The starting design is a 72-residue, three-helix minibinder that sits against a TF-B3 domain-containing protein from Acereae.

Target sequence: MVPHFKISKFLTYSDITSKIALPIEIVEPMIPIMNGKNFVDLKVVDSRDQKWKLRYYTQPNGNQKVLVFTTGWLQFVRAKRLQVGDEFTFSGHQVRAVDGEWEMQYMIQVTRPGFVTFQGQPIIYLYVDYFLRD

Starting binder: GPEEIIEILEKLKELLKLNLSKEELENLRDVQDYYFKQNYDPKDSEEIKERKKLLHSVGIAAIDKRIKELSQ

Predicted starting complex, target first:
Amino acid sequence: MVPHFKISKFLTYSDITSKIALPIEIVEPMIPIMNGKNFVDLKVVDSRDQKWKLRYYTQPNGNQKVLVFTTGWLQFVRAKRLQVGDEFTFSGHQVRAVDGEWEMQYMIQVTRPGFVTFQGQPIIYLYVDYFLRD
Amino acid sequence: GPEEIIEILEKLKELLKLNLSKEELENLRDVQDYYFKQNYDPKDSEEIKERKKLLHSVGIAAIDKRIKELSQ
């Protein structure tokens, strides 16, 4: 099924040491999900079907809207050993729930450019989850 | 040159250490194609375009070789 929304960014030092600032494109899709609140707690699924709880937060009163994952984000960063320059993707997909109503399934994928490089140029890009297998 | 290709192939041995499944290798192949398309720049010199094509093709060849080994 085509995602209801999909946003991506390359992770910065600030993103992996504090809160991830999300691209502005996330604002419109999240308006109905927020339902007038300034935060929502999301269950997200990673590339290996593991579940994470992350808080999506927006600051309603500032000159600039802050769109962040806060609670749970640094645990995710540590568990996945994320690095500056990894590409983070956050998406939402509408799926049928058990009761037949539509619900949103949230997904996170992280890709590392340059798993294999030659003279500083990437040859292989890889999901970070593939690094973490034994 | 051929020495350059040999050097690239040695670096690609790091991929084999991951012991990825056939399905994971197929997904990985799609990721390489996605980034090759995203990184295409028509303003690049022909030398740079050729180098991007070479690195992509060698990476794909390494993935395809491993898929073939797992299929036999």
């Amino acid at each position: 099924m085509v995602p209801h929304f999909k946003i991506s960014k390359f992770l910065t030092y600030s993103d992996i040491t504090s809160k991830i600032a999300l691209p502005i494109e996330i604002v419109e899709p999240m308006i109905p999900i927020m339902n007038g609140k300034n935060f929502v707690d999301l269950k997200v699924v990673d590339s290996r079907d593991q579940k994470w709880k992350l808080r999506y937060y927006t600051q309603p009163n500032g000159n600039q809207k802050v769109l962040v994952f806060t609670t749970g984000w640094l645990q995710f960063v540590r568990a996945k050993r994320l690095q500056v320059g990894d590409e983070f993707t956050f998406s939402g997909h509408q799926v049928r729930a058990v009761d037949g109503e539509w619900e949103m399934q949230y997904m996170i994928q992280v890709t590392r450019p340059g798993f294999v490089t030659f003279q500083g140029q990437p040859i292989i890009y890889l999901y970070v989850d593939y690094f973490l297998r034994d | 040159g051929p020495e350059e290709i040999i050097e690239i192939l040695e670096k690609l041995k790091e991929l084999l250490k991951l012991n990825l499944s056939k399905e994971e290798l197929e997904n990985l192949r799609d990721v390489q194609d996605y980034y090759f398309k995203q990184n295409y720049d028509p303003k690049d010199s022909e030398e740079i375009k050729e180098r991007k094509k070479l690195l992509h093709s060698v990476g794909i060849a390494a993935i395809d070789k491993r898929i073939k080994e797992l299929s036999q």

All structures and effects on binding here are a prediction model's best guesses, not measurements.

Binder helix 2 lies along the target's Y125–Y127 strand, using L28, V31, Q32 and Y35, while its E24 forms salt bridges with target R48 and R133. Helices 1 and 3 meet the target loop around F118, and binder L20, in the loop after helix 1, rests against target Y130. Each step edits the best design so far, which I'll call the template.

## Step 1: position 20

L to I at position 20 makes predicted binding about the same. Isoleucine keeps the contact with target Y130 and adds F131, while helix 1 trades some contacts for others. The two isomers seem interchangeable here, and the template stays.

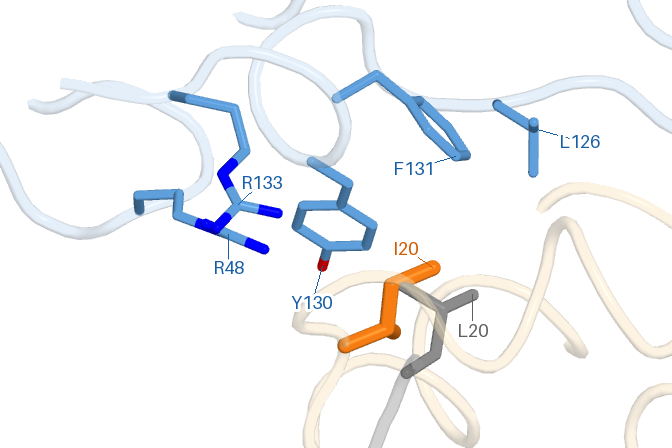
L to I at position 20 near target Y130 and F131, with the old side chain gray, the new one orange and target residues blue. Only one of the repeated predictions is pictured each time, with dashes for its possible hydrogen bonds; the description keeps to bonds found in a majority of the models.

## Step 2: position 20

Scoring L to Q at position 20 suggests much better binding. Glutamine gives up leucine's contact with target Y130, but binder N19 now hydrogen-bonds to that tyrosine, and binder K11 and L15 reach target V116 and L126. A polar residue may let the loop and helix 1 settle differently. This becomes the template.

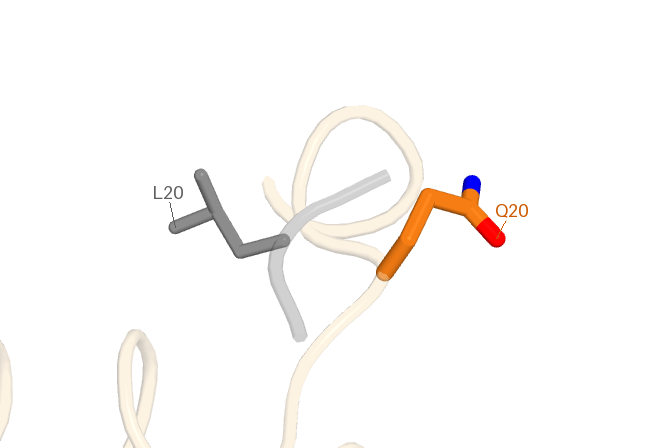
L to Q at position 20, with the old binder laid onto the new pose and no target residue close enough to draw.

## Step 3: positions 4 and 27

The predicted outcome of E to K at position 4 with N to M at position 27 is a large loss of binding. Lysine loses the contact E4 makes with target F118, while methionine presses against target Y127, which N27 only grazes. Either edit could be responsible.

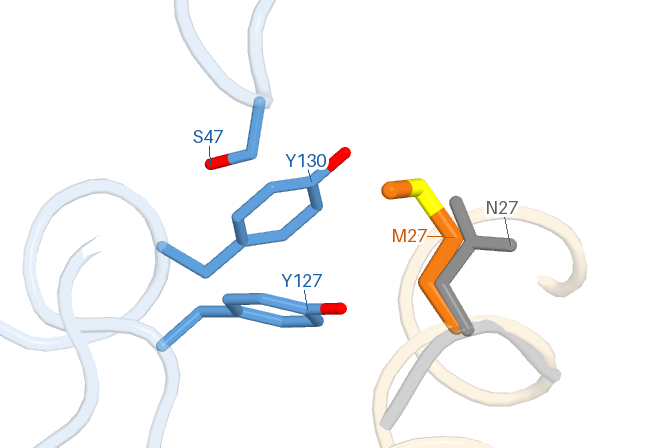
N to M at position 27 near target S47, Y127 and Y130, with the old binder laid onto the new pose.

## Step 4: positions 15 and 19

After L to A at position 15 and N to V at position 19, the expected affinity is much lower. In the template, L15 contacts target F115, L126 and Y130, and N19 hydrogen-bonds to Y130. The variant cannot be placed reliably, but alanine presumably leaves a hydrophobic gap, and valine's side chain cannot hydrogen-bond.

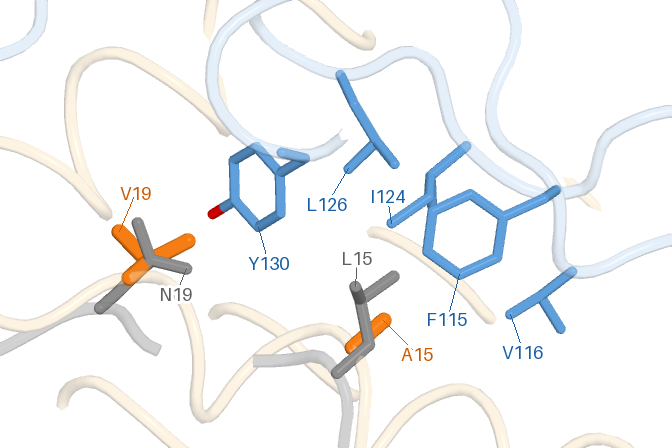
L to A at position 15 and N to V at position 19, laid onto the earlier pose near target F115, L126 and Y130.

## Step 5: positions 11 and 35

Model output for K to I at position 11 with Y to L at position 35 shows severely impaired binding. The template's K11 lies against target V116, and its Y35 hydrogen-bonds to target E87 and T111. Losing that hydroxyl is a plausible cost, though two edits and an uncertain pose leave the cause open.

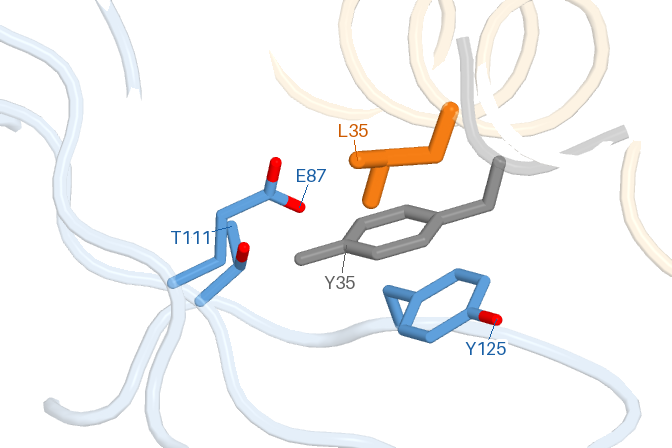
Y to L at position 35 beside target E87, T111 and Y125.

## Step 6: position 11

K to E at position 11 makes predicted binding stronger. Both side chains rest on target V116, so the contacts don't explain the gain. Reversing the charge may help through longer-range electrostatics. E11 joins Q20 in the template.

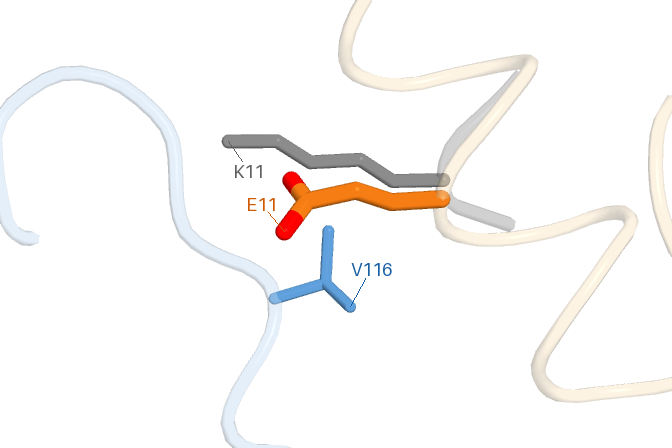
K to E at position 11 beside target V116.

## Step 7: position 31

Scoring V to I at position 31 suggests much poorer binding. Valine sits against target T111, and with isoleucine the model finds no convincing placement. The edit adds just one carbon, so I suspect there is little spare room between helix and strand.

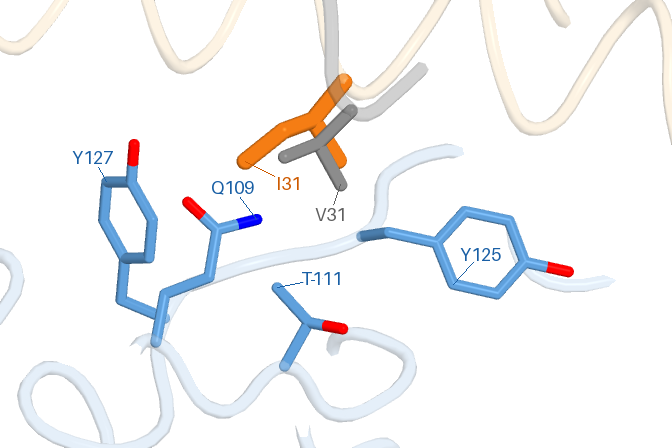
V to I at position 31 among target Q109, T111, Y125 and Y127.

## Step 8: positions 34 and 39

The computed outcome of Y to K at position 34 with N to F at position 39 is no real change in binding. The hydrogen bonds from binder Y34 to target E87 and from binder N39 to target Y125 disappear. K34 only brushes target S8 and E87, while F39 meets target Q121. The pose shifts, with helix 1 trading target F118 for contacts at F115 and V116, which may compensate. Neither edit is kept.

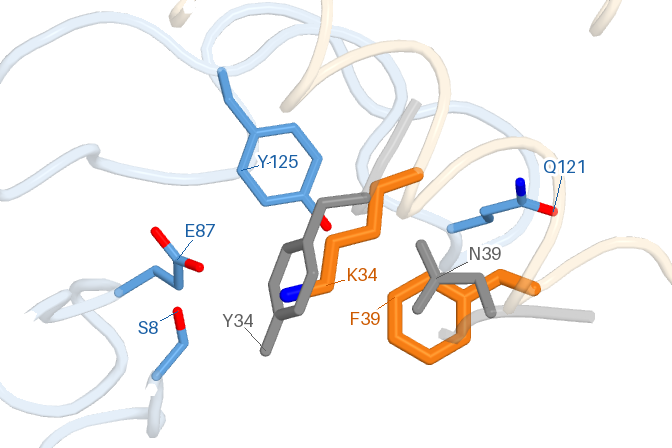
Y to K at position 34 and N to F at position 39, with target S8, E87, Q121 and Y125.

## Step 9: positions 35 and 51

After Y to L at position 35 and R to K at position 51, the modelled affinity is much lower. Leucine still touches target E87 and Y125 but loses tyrosine's hydrogen bonds, and binder Y34 lets go of E87 too. K51 lies against target F118, whereas R51 only grazes Q119. Suspicion again falls on leucine at 35, though it has not been isolated.

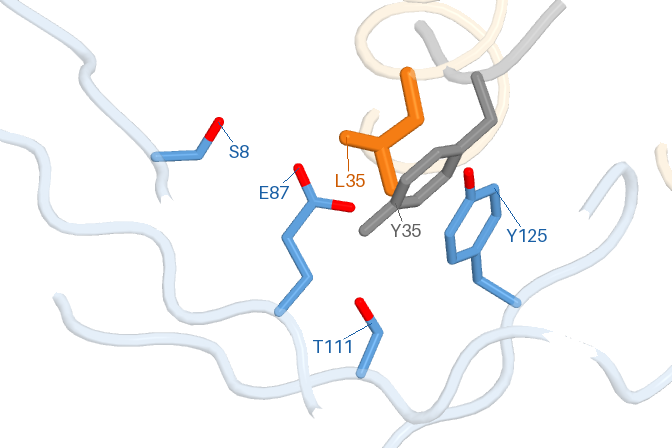
Y to L at position 35 with target S8, E87, T111 and Y125.

## Step 10: positions 28 and 32

For L to A at position 28 with Q to Y at position 32, the model reports greatly impaired binding. In the template, L28 sits on target Y127 and Q32 hydrogen-bonds to the backbone of target Y125. The variant's pose is unreliable, but alanine may underfill its site, and tyrosine may be too bulky to replace glutamine against the strand.

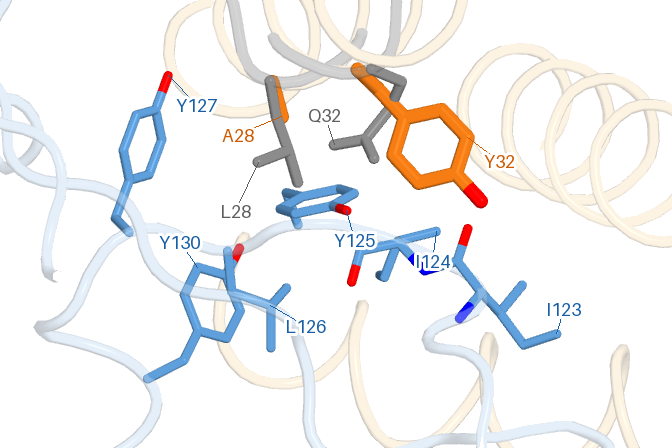
L to A at position 28 and Q to Y at position 32, laid onto the earlier pose along target I123–Y127 and Y130.

## Step 11: positions 19 and 34

N to L at position 19 with Y to I at position 34 makes predicted binding much weaker. In the current template, N19 only brushes target R48, while Y34 hydrogen-bonds to target E87. No dependable pose emerges. Both edits put a greasy side chain near a charged target residue, so either might hurt.

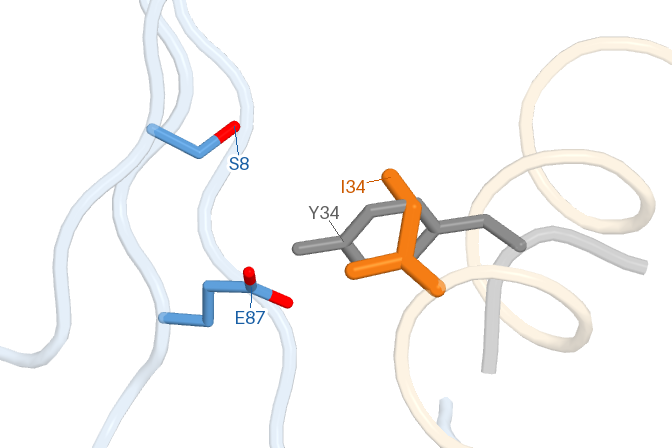
Y to I at position 34 near target S8 and E87.

## Step 12: positions 32 and 65

Scoring Q to N at position 32 with K to F at position 65 suggests poorer binding. The shorter amide keeps the hydrogen bond to the backbone of target Y125 but no longer reaches I124. Position 65 has no lasting target contact either way. The lost reach is the more visible explanation, although an indirect effect of phenylalanine remains possible.

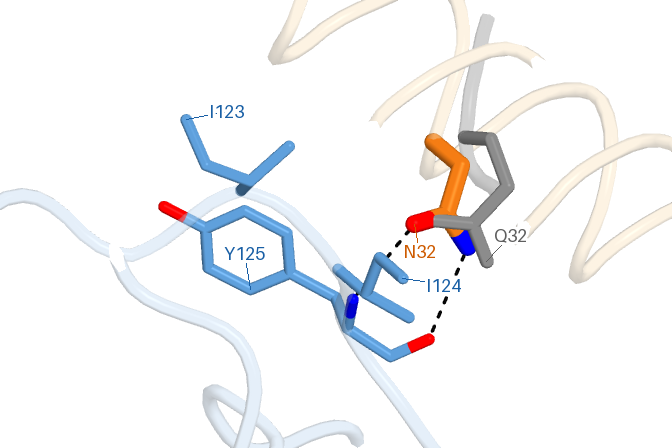
Q to N at position 32 beside target I123, I124 and Y125.

## Step 13: positions 8 and 19

The predicted outcome of I to A at position 8 with N to G at position 19 is a gain in binding. Alanine gives up most of isoleucine's packing against target F118 and I123, and glycine itself hardly meets the target. Nearby, however, binder L18 gains a backbone hydrogen bond to target R48, binder Q20 settles against R48, and binder E24 hydrogen-bonds to target Y130. Glycine's flexibility may let the loop fit more closely, but the two effects can't be separated. Both edits enter the template.

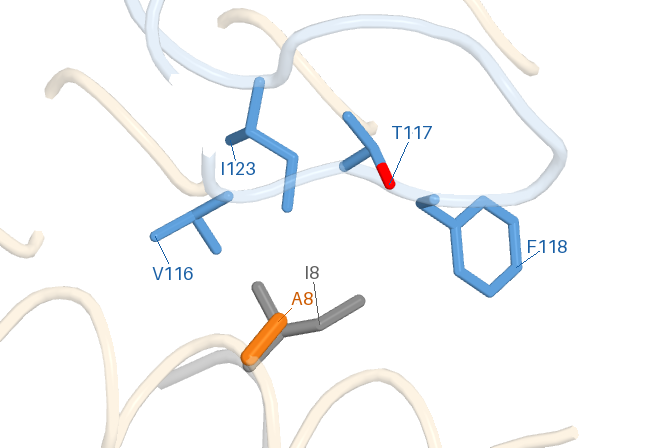
I to A at position 8 near target V116, T117, F118 and I123.

## Step 14: position 27

After N to M at position 27, the expected affinity is much lower. Methionine turns a glancing contact with target Y127 into packing against S47 and Y127, plus a backbone hydrogen bond. Meanwhile, binder L18 switches its backbone hydrogen bond from target R48 to R133, and binder L12 leaves target V116. The added bulk probably disturbs the wider fit, and could also account for step 3.

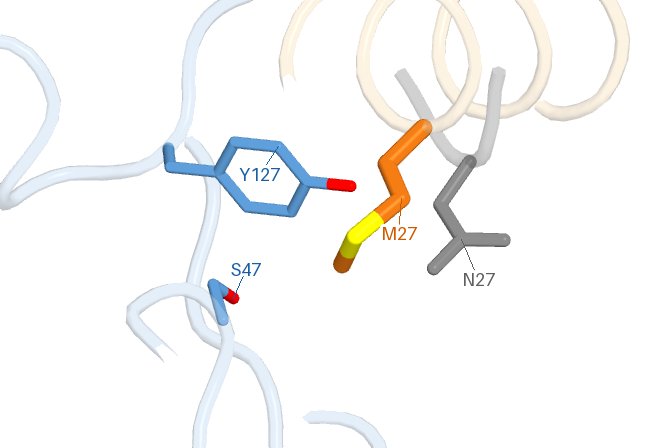
N to M at position 27 beside target S47 and Y127.

## Step 15: positions 24 and 34

Model output for E to D at position 24 with Y to N at position 34 points to sharply impaired binding. Aspartate forms salt bridges with target R48 and R133 but loses glutamate's contact with Y127 and hydrogen bond to Y130. Asparagine no longer holds target E87. Both replacements may simply be too short.

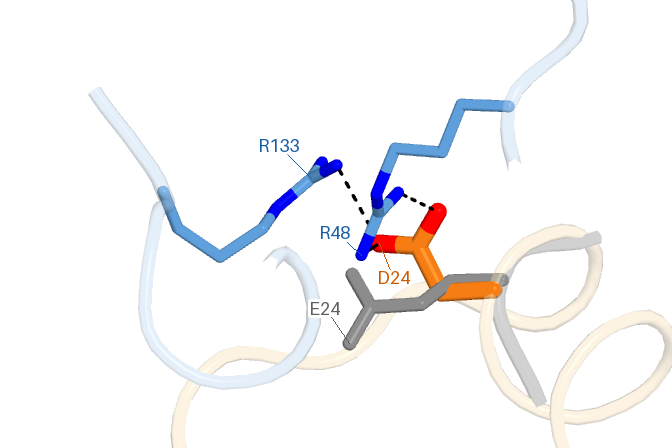
E to D at position 24 with target R48 and R133, the old binder laid onto the new pose.

## Step 16: position 28

L to I at position 28 makes modelled binding much weaker. Isoleucine still touches target L126, Y127 and Y130, but the backbone hydrogen bond to Y127 is gone. Branching next to the backbone may keep the helix from seating closely.

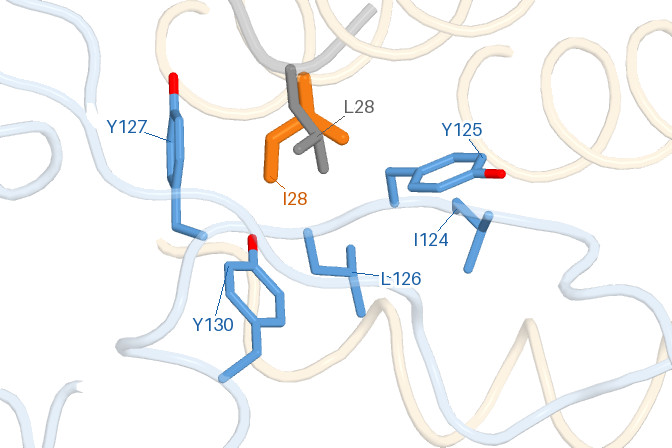
L to I at position 28 against target I124–Y127 and Y130.

## Step 17: positions 28 and 34

Scoring L to K at position 28 with Y to L at position 34 suggests far poorer binding. With no trustworthy pose, I can only reason from the template. Lysine would bring a charge into leucine's site among target L126, Y127 and Y130, and leucine at 34 cannot replace tyrosine's hydrogen bond to target E87.

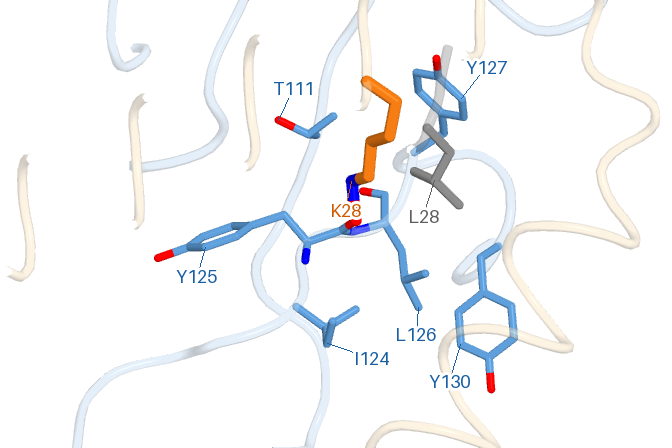
L to K at position 28 near target T111, I124–Y127 and Y130.

## Step 18: position 19

The computed outcome of G to I at position 19 is a large loss of binding. Glycine only skims target R48 and Y130, and the variant's placement is uncertain. Valine and leucine here also appear in much weaker designs, so this loop seems to tolerate branched hydrophobic residues poorly.

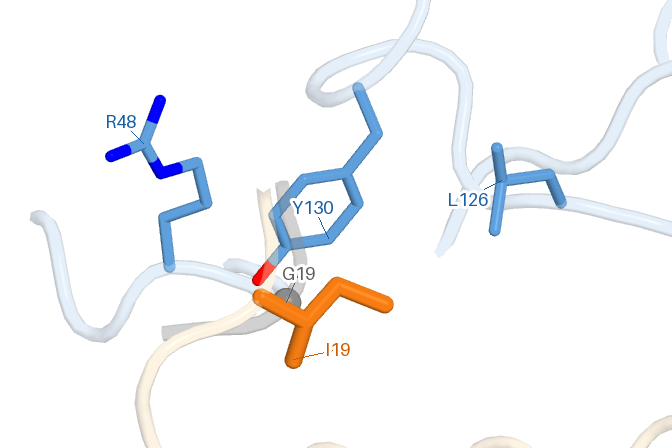
G to I at position 19 near target R48, L126 and Y130.

## Step 19: position 4

After E to V at position 4, the predicted affinity is about the same. Both residues lie against target F118, which suggests that this contact uses the side chain's carbons and doesn't require a negative charge. The template keeps E4.

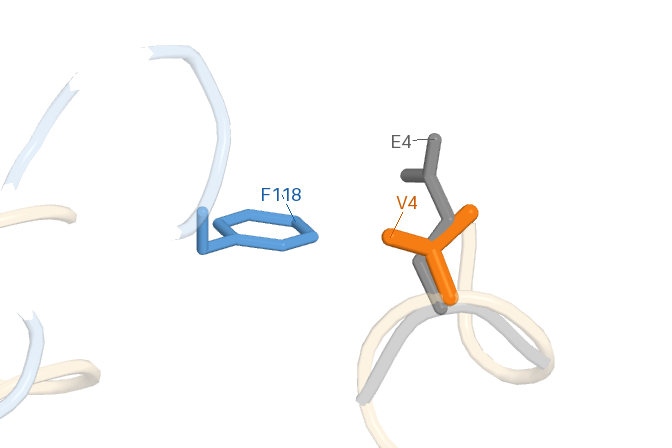
E to V at position 4 beside target F118.

## What this target wants

The best design is the one from step 13, predicted to bind much better than the start and with a confidently modelled interface. It carries I to A at position 8, K to E at position 11, N to G at position 19 and L to Q at position 20.

Final binder: GPEEIIEALEELKELLKLGQSKEELENLRDVQDYYFKQNYDPKDSEEIKERKKLLHSVGIAAIDKRIKELSQ

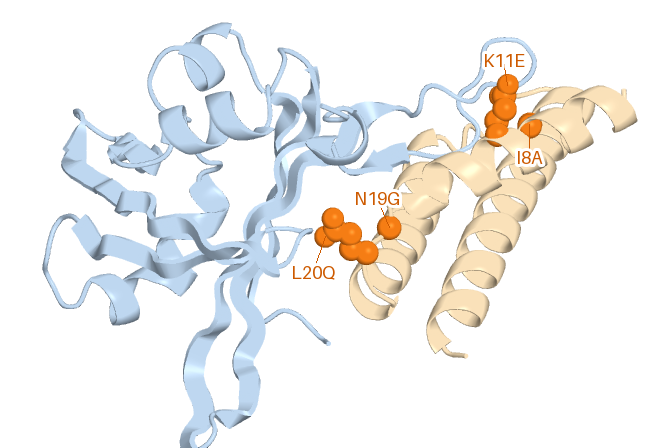
The final complex, with the target pale blue, the binder pale orange and side chains that differ from the start as orange spheres.

The predictions favor keeping the face of binder helix 2 as it is. That means leucine at 28 against target L126, Y127 and Y130, a compact valine at 31 against T111, and glutamine at 32 reaching I124 and the backbone of Y125. They also favor glutamate at 24 for target R48 and Y130, and tyrosines at 34 and 35 for target E87. The evidence for 24, 32, 34 and 35 comes from paired edits, and lysine at 34 is tolerated alongside phenylalanine at 39.

The predicted gains lie in helix 1 and the following loop: glutamate over lysine at 11, polar glutamine at 20, and glycine at 19 together with alanine at 8. The model disfavors isoleucine at 28 or 31, methionine at 27 and branched hydrophobic residues at 19. On this surface, even a conservative edit or one that adds contacts can carry a large predicted cost.